The target is a TIGR02444 family protein from Ferrovibrio sp.

Target sequence: MSITGTGFWSFSTAIYTRPGVAEAVLSLQDLHGADVNLVLFCFWRARLGLSNWAPGEMQRAIDVLKPVNAVLLPYRQARRALKNMVLEDDSLQPLYDDTIELELRIEAQAQLALEPMAQLSHALSHFGGKADEMAAAVRHLAEYTATLPNAGREADVLALQLLRAVYTADPALPGQ

Starting minibinder sequence: MTITEEAIKEIFELLEFIKEDKEEGEDYSALLDYLKRQADILEEDAEDEEDIEDLEEFKEFLEEVIE

Predicted complex (target, then binder):
Amino acid sequence: MSITGTGFWSFSTAIYTRPGVAEAVLSLQDLHGADVNLVLFCFWRARLGLSNWAPGEMQRAIDVLKPVNAVLLPYRQARRALKNMVLEDDSLQPLYDDTIELELRIEAQAQLALEPMAQLSHALSHFGGKADEMAAAVRHLAEYTATLPNAGREADVLALQLLRAVYTADPALPGQ
Amino acid sequence: MTITEEAIKEIFELLEFIKEDKEEGEDYSALLDYLKRQADILEEDAEDEEDIEDLEEFKEFLEEVIE
């Protein structure tokens, strides 16, 4: 039985394991305050054919995440403290691994909260090929990253790196 | 590498992908327009002569890909 089992989770897992994606997403989180699940949701919206955020829609998605983030953010702080202990005592590695597993289950709840928001969207949709999806993804992501407290060229570069990693992975590199 | 140099590198990499992935039936017009706007933004703020030259080269490459 899947920990998550949703279309959004399956999609996120597939792109997150592509070379360079995790690094760019975590940089957006750690350096610019991005919510990883909302970053991934931008790509999911593009996959579904949504061309842009409707008025108020992005803020509602942010608001939907607040209950889960009230749990997840302190949880990540505790996990990171445990990781530092593992650096000094690697016998704690199995305990740390368990915290990663549970964190993934909590993140799945964030994605379960977000997924209906895209299915219920009234924004104009249009299905195109990969090129239209990429253009939609960069628009969703750029609009989101512009709201971040540390918005600017550095976040814009990370957004482009992420777009390229998601859609243009080197065919010679191992897939997941 | 400066942040401006990184930005120029990224738009070049994406444009190279578009050129190589451009197949009959795929319309990259919207993404190409986005890249053009990003180049214009970077050019407005560019102070380094080499960055300005790189952005001029990018715009020439962009026109070739659009053709």
């Amino acid at each position: 039985m899947s920990i998550t089992g949703t279309g959004f989770w399956s999609f996120s897992t597939a792109i997150y394991t592509r070379p360079g994606v995790a690094e760019a997403v975590l940089s957006l989180q750690d350096l610019h305050g991005a919510d990883v699940n909302l970053v991934l949701f931008c790509f999911w919206r593009a996959r579904l054919g949504l061309s842009n955020w409707a008025p108020g829609e992005m803020q509602r998605a942010i608001d939907v995440l607040k209950p889960v983030n009230a749990v997840l953010l302190p949880y990540r702080q505790a996990r990171r403290a445990l990781k530092n202990m593992v650096l000094e005592d690697d016998s704690l590695q199995p305990l740390y691994d368990d915290t990663i597993e549970l964190e993934l289950r909590i993140e799945a709840q964030a994605q379960l909260a977000l997924e209906p928001m895209a299915q219920l969207s009234h924004a104009l949709s249009h299905f195109g090929g990969k090129a239209d999806e990429m253009a939609a993804a960069v628009r969703h992501l750029a609009e989101y990253t512009a709201t971040l407290p540390n918005a600017g060229r550095e976040a814009d570069v990370l957004a482009l790196q992420l777009l390229r990693a998601v859609y243009t992975a080197d065919p010679a590199l191992p897939g997941q | 590498m400066t942040i401006t140099e990184e930005a120029i590198k990224e738009i070049f990499e994406l444009l190279e992908f578009i050129k190589e992935d451009k197949e009959e039936g795929e319309d990259y017009s919207a993404l190409l327009d986005y890249l053009k706007r990003q180049a214009d933004i970077l050019e407005e703020d560019a102070e380094d002569e080499e960055d300005i030259e790189d952005l001029e080269e990018f715009k020439e490459f962009l026109e070739e890909v659009i053709e």

All structures and changes in binding described here are computational predictions, and none has been confirmed by measurement.

## Candidate 1

The L14Q+L42A mutant should bind the target far less avidly than the starting design, and it has no reliably modelled pose. Originally, binder Leu14 in helix 1 grazes target Met134, Leu160, Leu163 and Arg164, while Leu42 in helix 2 rests against target Arg153. A polar amide near that largely nonpolar patch could be costly, as could shortening Leu42, but the effects cannot be separated.

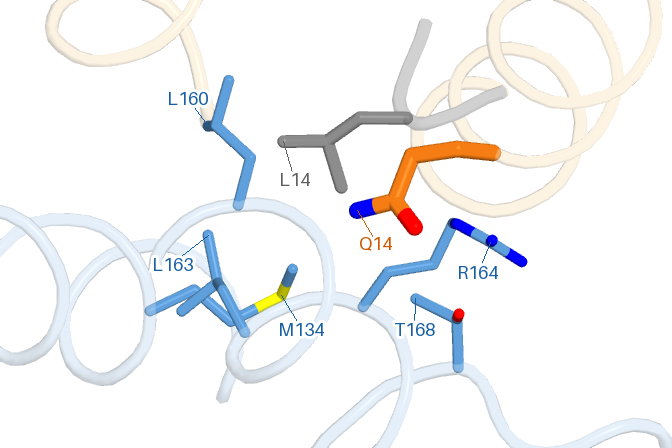
L14Q laid onto the earlier pose near target Met134, Leu160, Leu163 and Arg164, with the old side chain gray, the new one orange and target residues blue. These views use one predicted model apiece and draw its polar contacts as dashes; some don't hold up in repeat predictions, and the text doesn't count them.

## Candidate 2

In the starting binder, A7L+L14A+D21V is predicted to reduce binding sharply. Binder Ala7 only brushes target Val157, whereas leucine lies against Arg153, Asp156 and Val157. Ala14 no longer reaches target Met134 or Leu163, and Val21 forfeits the salt bridge from Asp21 to target Lys130. The added contacts at position 7 evidently do not compensate, and may instead reflect crowding.

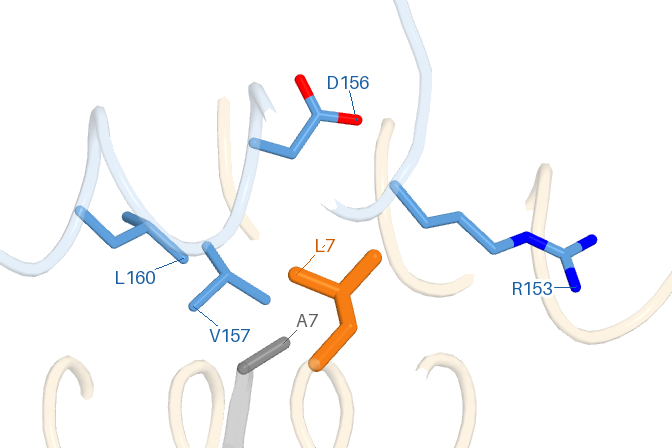
A7L beside target Arg153, Asp156, Val157 and Leu160.

## Candidate 3

The model output for T4I+L31V+E56K is essentially unaltered binding. Binder Ile4 loses the hydrogen bond that threonine makes to target Arg153. Val31 keeps leucine's packing against target Met134 and Ala135, and position 56 in helix 3 has no lasting target contact with either charge. The hydrogen bond seems dispensable, although new contacts elsewhere may offset its loss. The starting design remains the best design so far.

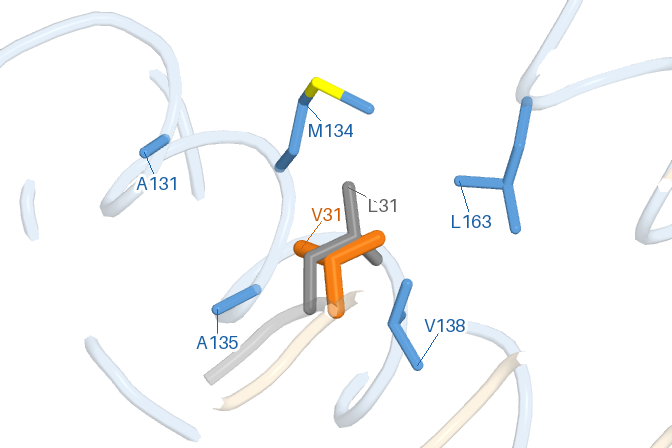
L31V near target Ala131, Met134, Ala135 and Val138.

## Candidate 4

F17E+Y34L+I66L probably leaves the binder binding much less tightly, with no dependable pose. In the starting design, binder Phe17 lies against target Lys130, Met134 and Thr168, and Tyr34 against Val138, while Ile66 makes no persistent contact. Removing both aromatic rings, and putting a charge beside a methionine, plausibly undermines the nonpolar packing.

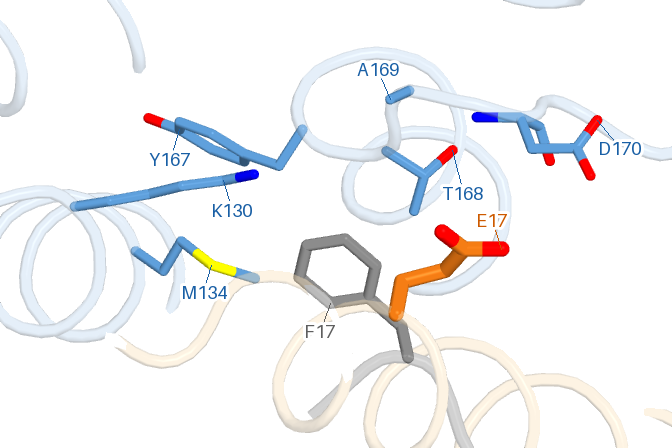
F17E near target Lys130, Met134, Tyr167 and Thr168.

## Candidate 5

The E13R+E26Y+D45G variant is expected to lose much of its affinity, and the model cannot place it with confidence. Before the swaps, binder Glu13 leans on target Arg164, Glu26 in the loop hydrogen-bonds to the backbone of target Ala131, and Asp45 forms a salt bridge with target Arg153. Arginine at 13 would face a like charge, tyrosine may not reproduce the loop's hydrogen bond, and glycine cannot form a salt bridge. Any of these could contribute.

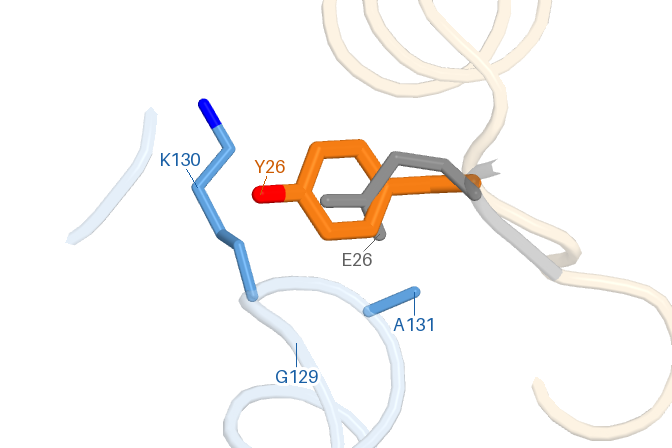
E26Y laid onto the earlier pose beside target Gly129, Lys130 and Ala131.

## Candidate 6

Modeling suggests that, upon E6V+A7N, the binder loses considerable affinity and has no well-defined pose. Both original residues sit lightly on target Val157, with Glu6 also skimming target Gln161. These faint contacts do not explain so large a change, though asparagine may fit poorly beside valine, and both new residues favor helices less than those they replace.

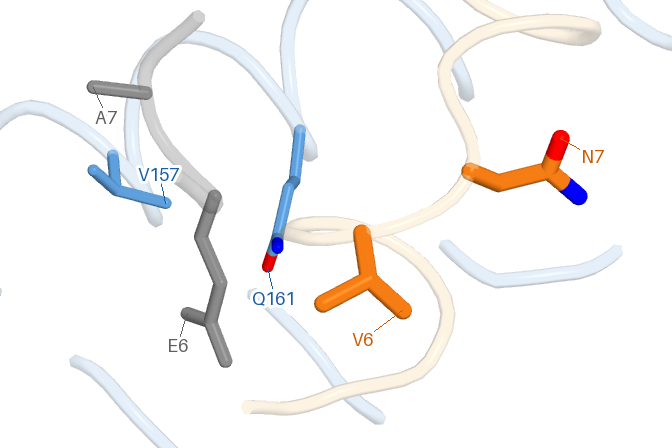
E6V+A7N laid onto the earlier pose near target Val157 and Gln161.

## Candidate 7

The I3T+E6I+A30E mutant should bind more avidly than the starting design. Binder Thr3 keeps isoleucine's contact with target Val157 but gives up those with Arg153 and Glu154. Ile6 packs against target Val157 and Gln161, which glutamate only skims. In helix 2, Glu30 turns a faint contact with target Ala135 into firm packing and adds a salt bridge to target Arg139. Both the nonpolar cover and the charge pair are plausible contributors. All three swaps are carried forward in the best design so far.

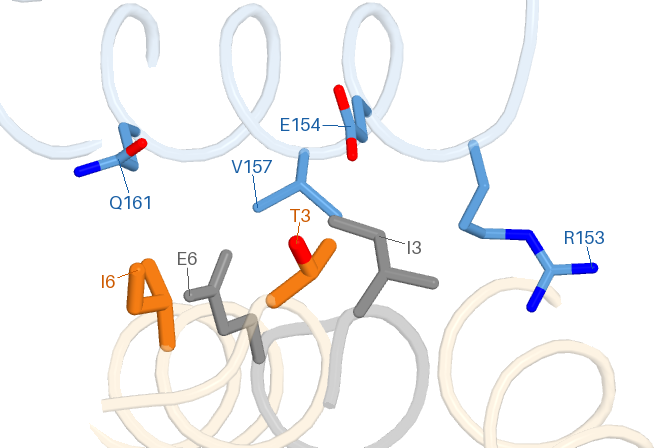
I3T+E6I near target Arg153, Glu154, Val157 and Gln161.

## Candidate 8

In the updated binder, E26G+E30A+Y34L is predicted to reduce binding greatly. Binder Glu26 nestles against target Gly129 and Ala131 and hydrogen-bonds to the backbone of Lys130 and Ala131, whereas glycine merely brushes Ala131. Ala30 loses the salt bridge to target Arg139. Leu34 still meets target Val138 but lacks tyrosine's reach to Leu160, which also loses packing from binder Glu10 and Ile11. With several anchors weakened together, no single swap can be blamed.

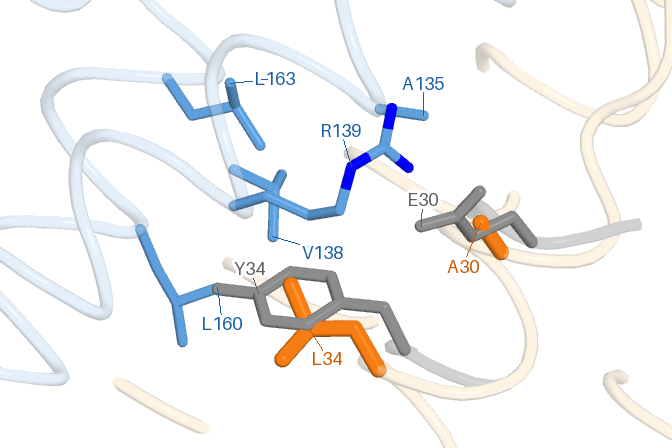
Y34L+E30A near target Ala135, Val138, Arg139 and Leu160.

## Candidate 9

For E5Q+Y28M+E67Q, the model output is impaired binding relative to the best design so far. Met28 in the binder's loop rests on target Ala131, as tyrosine does, and positions 5 and 67 have no stable target contact before or after. Binder Glu10 loses its packing on target Leu160, but otherwise the contacts offer little explanation.

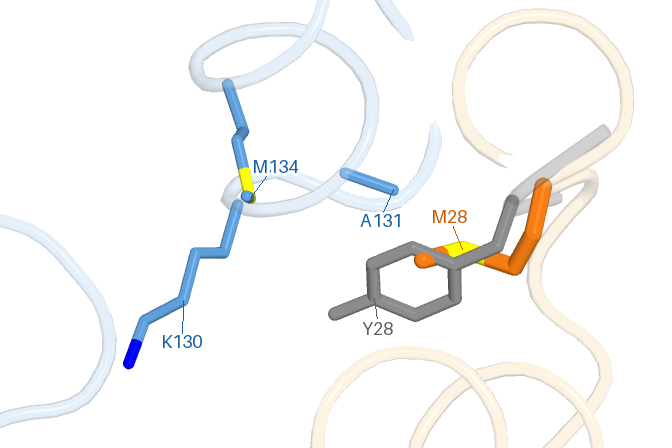
Y28M near target Lys130, Ala131 and Met134.

## Candidate 10

Probably, A7G+I41L leaves the binder binding more tightly than the best design so far. Binder Gly7 trades alanine's packing on target Val157 for light contact with Val157 and Leu160. Leu41 lies against target Arg153, as isoleucine does, and adds a hydrogen bond to it from the binder's backbone. Elsewhere, binder Leu14 packs against target Leu163, Gln38 against target Leu160, and Glu44 forms a salt bridge with target Arg153. The helices may settle more snugly, though neither swap is tested alone. Both are carried forward.

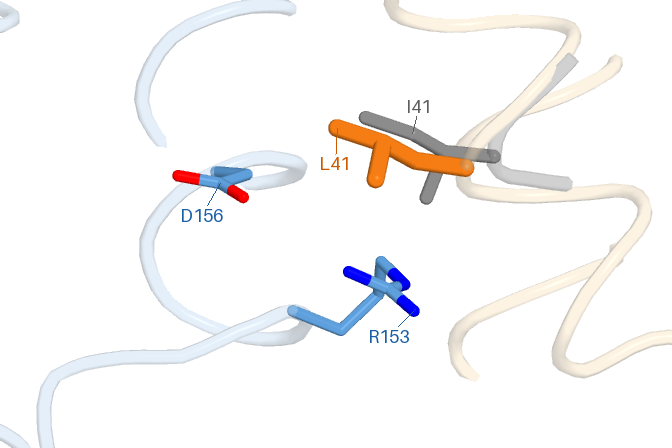
I41L beside target Arg153 and Asp156.

## Candidate 11

The D21Q+L42I variant is expected to roughly keep the affinity of the best design so far. Binder position 21 now has no lasting target contact with either side chain. Ile42 grazes target Arg153, while leucine also grazes Val157, and binder Asp45 loses its packing on Arg153. A similar nonpolar side chain seems acceptable at 42, but the swaps are not retained.

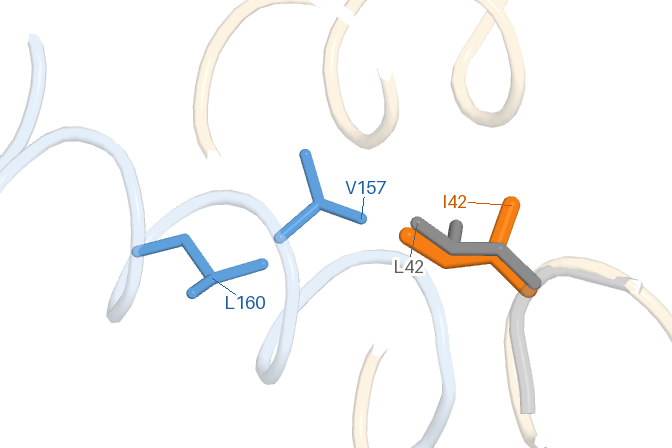
L42I near target Val157 and Leu160.

## Candidate 12

Modeling suggests that T3I+G7A+F17I costs the binder affinity. Binder Ile3 contacts target Glu154 and Val157, as threonine does in the best design so far, and Ala7 again presses on Val157. Ile17 keeps target Thr168 but exchanges Lys130 and Met134 for Arg164. Binder Leu41 also loses its packing on target Arg153, hinting that added bulk early in helix 1 shifts the fit.

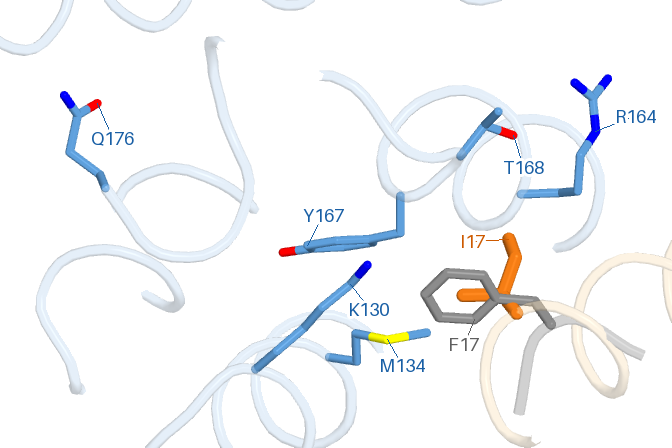
F17I near target Lys130, Met134, Arg164 and Thr168.

## Candidate 13

The F17Y+Y34M+L35F mutant should bind far less avidly than the best design so far, and no credible pose emerges. Beforehand, binder Phe17 meets target Lys130, Met134 and Thr168, Tyr34 spans target Val138 and Leu160, and Leu35 just reaches Leu160. An added hydroxyl at 17, a lost ring at 34 or extra bulk at 35 could each disturb this packing. Every candidate that replaces Tyr34 fares much worse, though always alongside other swaps.

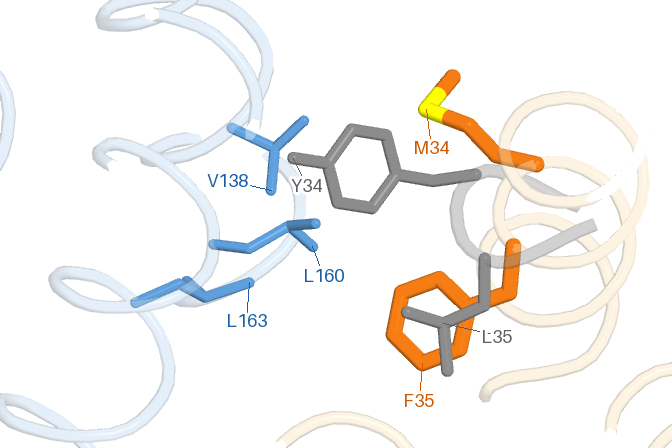
Y34M+L35F laid onto the earlier pose near target Val138, Leu160 and Leu163.

## Candidate 14

In this binder, D21Q+L42E is predicted to reduce binding severely, leaving the pose uncertain. Because D21Q is tolerated in candidate 11, the comparison points to glutamate at binder position 42. Leucine there makes only glancing contact with target Arg153 and Val157, so it may matter more for the binder's own helix packing, which a charge could disrupt.

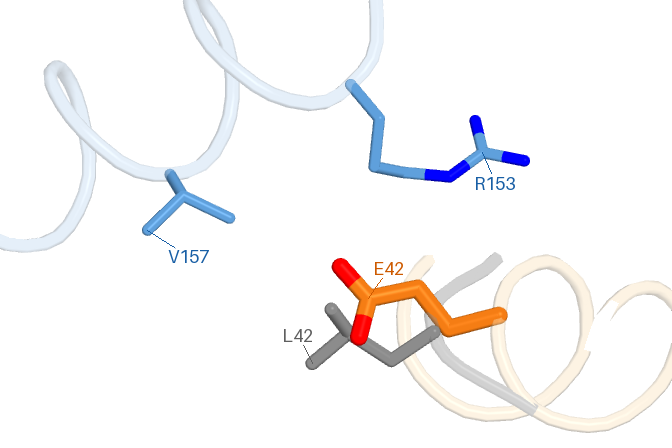
L42E laid onto the earlier pose near target Arg153 and Val157.

## Candidate 15

The model output for F17I+E24D is binding about equal to that of the best design so far. Binder Ile17 again contacts target Arg164 and Thr168 in place of phenylalanine's Lys130, Met134 and Thr168, and position 24 makes no sustained contact either way. An aromatic ring therefore seems unnecessary at 17, and the decline in candidate 12 more likely stems from T3I, G7A or both. Neither swap here is retained.

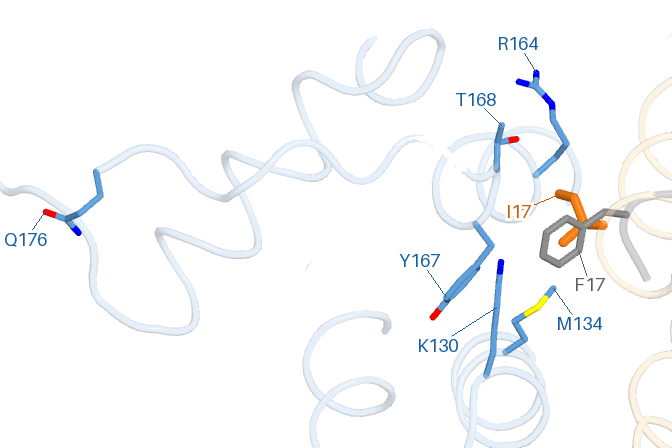
F17I near target Lys130, Met134, Arg164 and Thr168.

## Final design and target preferences

The best design overall is candidate 10, carrying I3T+E6I+A7G+A30E+I41L. It has a confidently modelled interface and is predicted to bind far better than the starting design.

Final sequence: MTTTEIGIKEIFELLEFIKEDKEEGEDYSELLDYLKRQADLLEEDAEDEEDIEDLEEFKEFLEEVIE

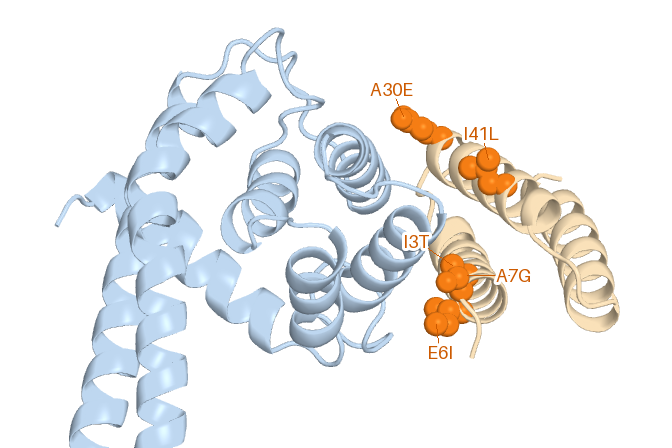
The final complex, with the target pale blue, the binder pale orange and side chains that differ from the start shown as orange spheres.

The predictions favor nonpolar cover of the target's helical face, although most swaps are assessed only in combination. Binder Ile6 covers target Val157, Ile11 and Leu14 meet target Leu160 and Leu163, and Tyr34 spans target Val138 and Leu160. Binder positions 17 and 31, near target Met134, accept phenylalanine or isoleucine and leucine or valine, respectively. The favored design also has threonine at 3, glycine at 7 and leucine at 41.

Around this patch, the predictions favor acidic binder residues facing the target's arginines: Glu10 and Glu13 for Arg164, Glu30 for Arg139, and Glu44 and Asp45 for Arg153. Glu26 secures the binder's loop to the backbone of target Ala131.

The clearest swap to avoid is glutamate at binder position 42, where leucine or isoleucine serves. Less certainly, the predictions disfavor larger residues at 7, a small or polar residue at 14, glutamate or tyrosine at 17, and replacement of Glu26 or Tyr34.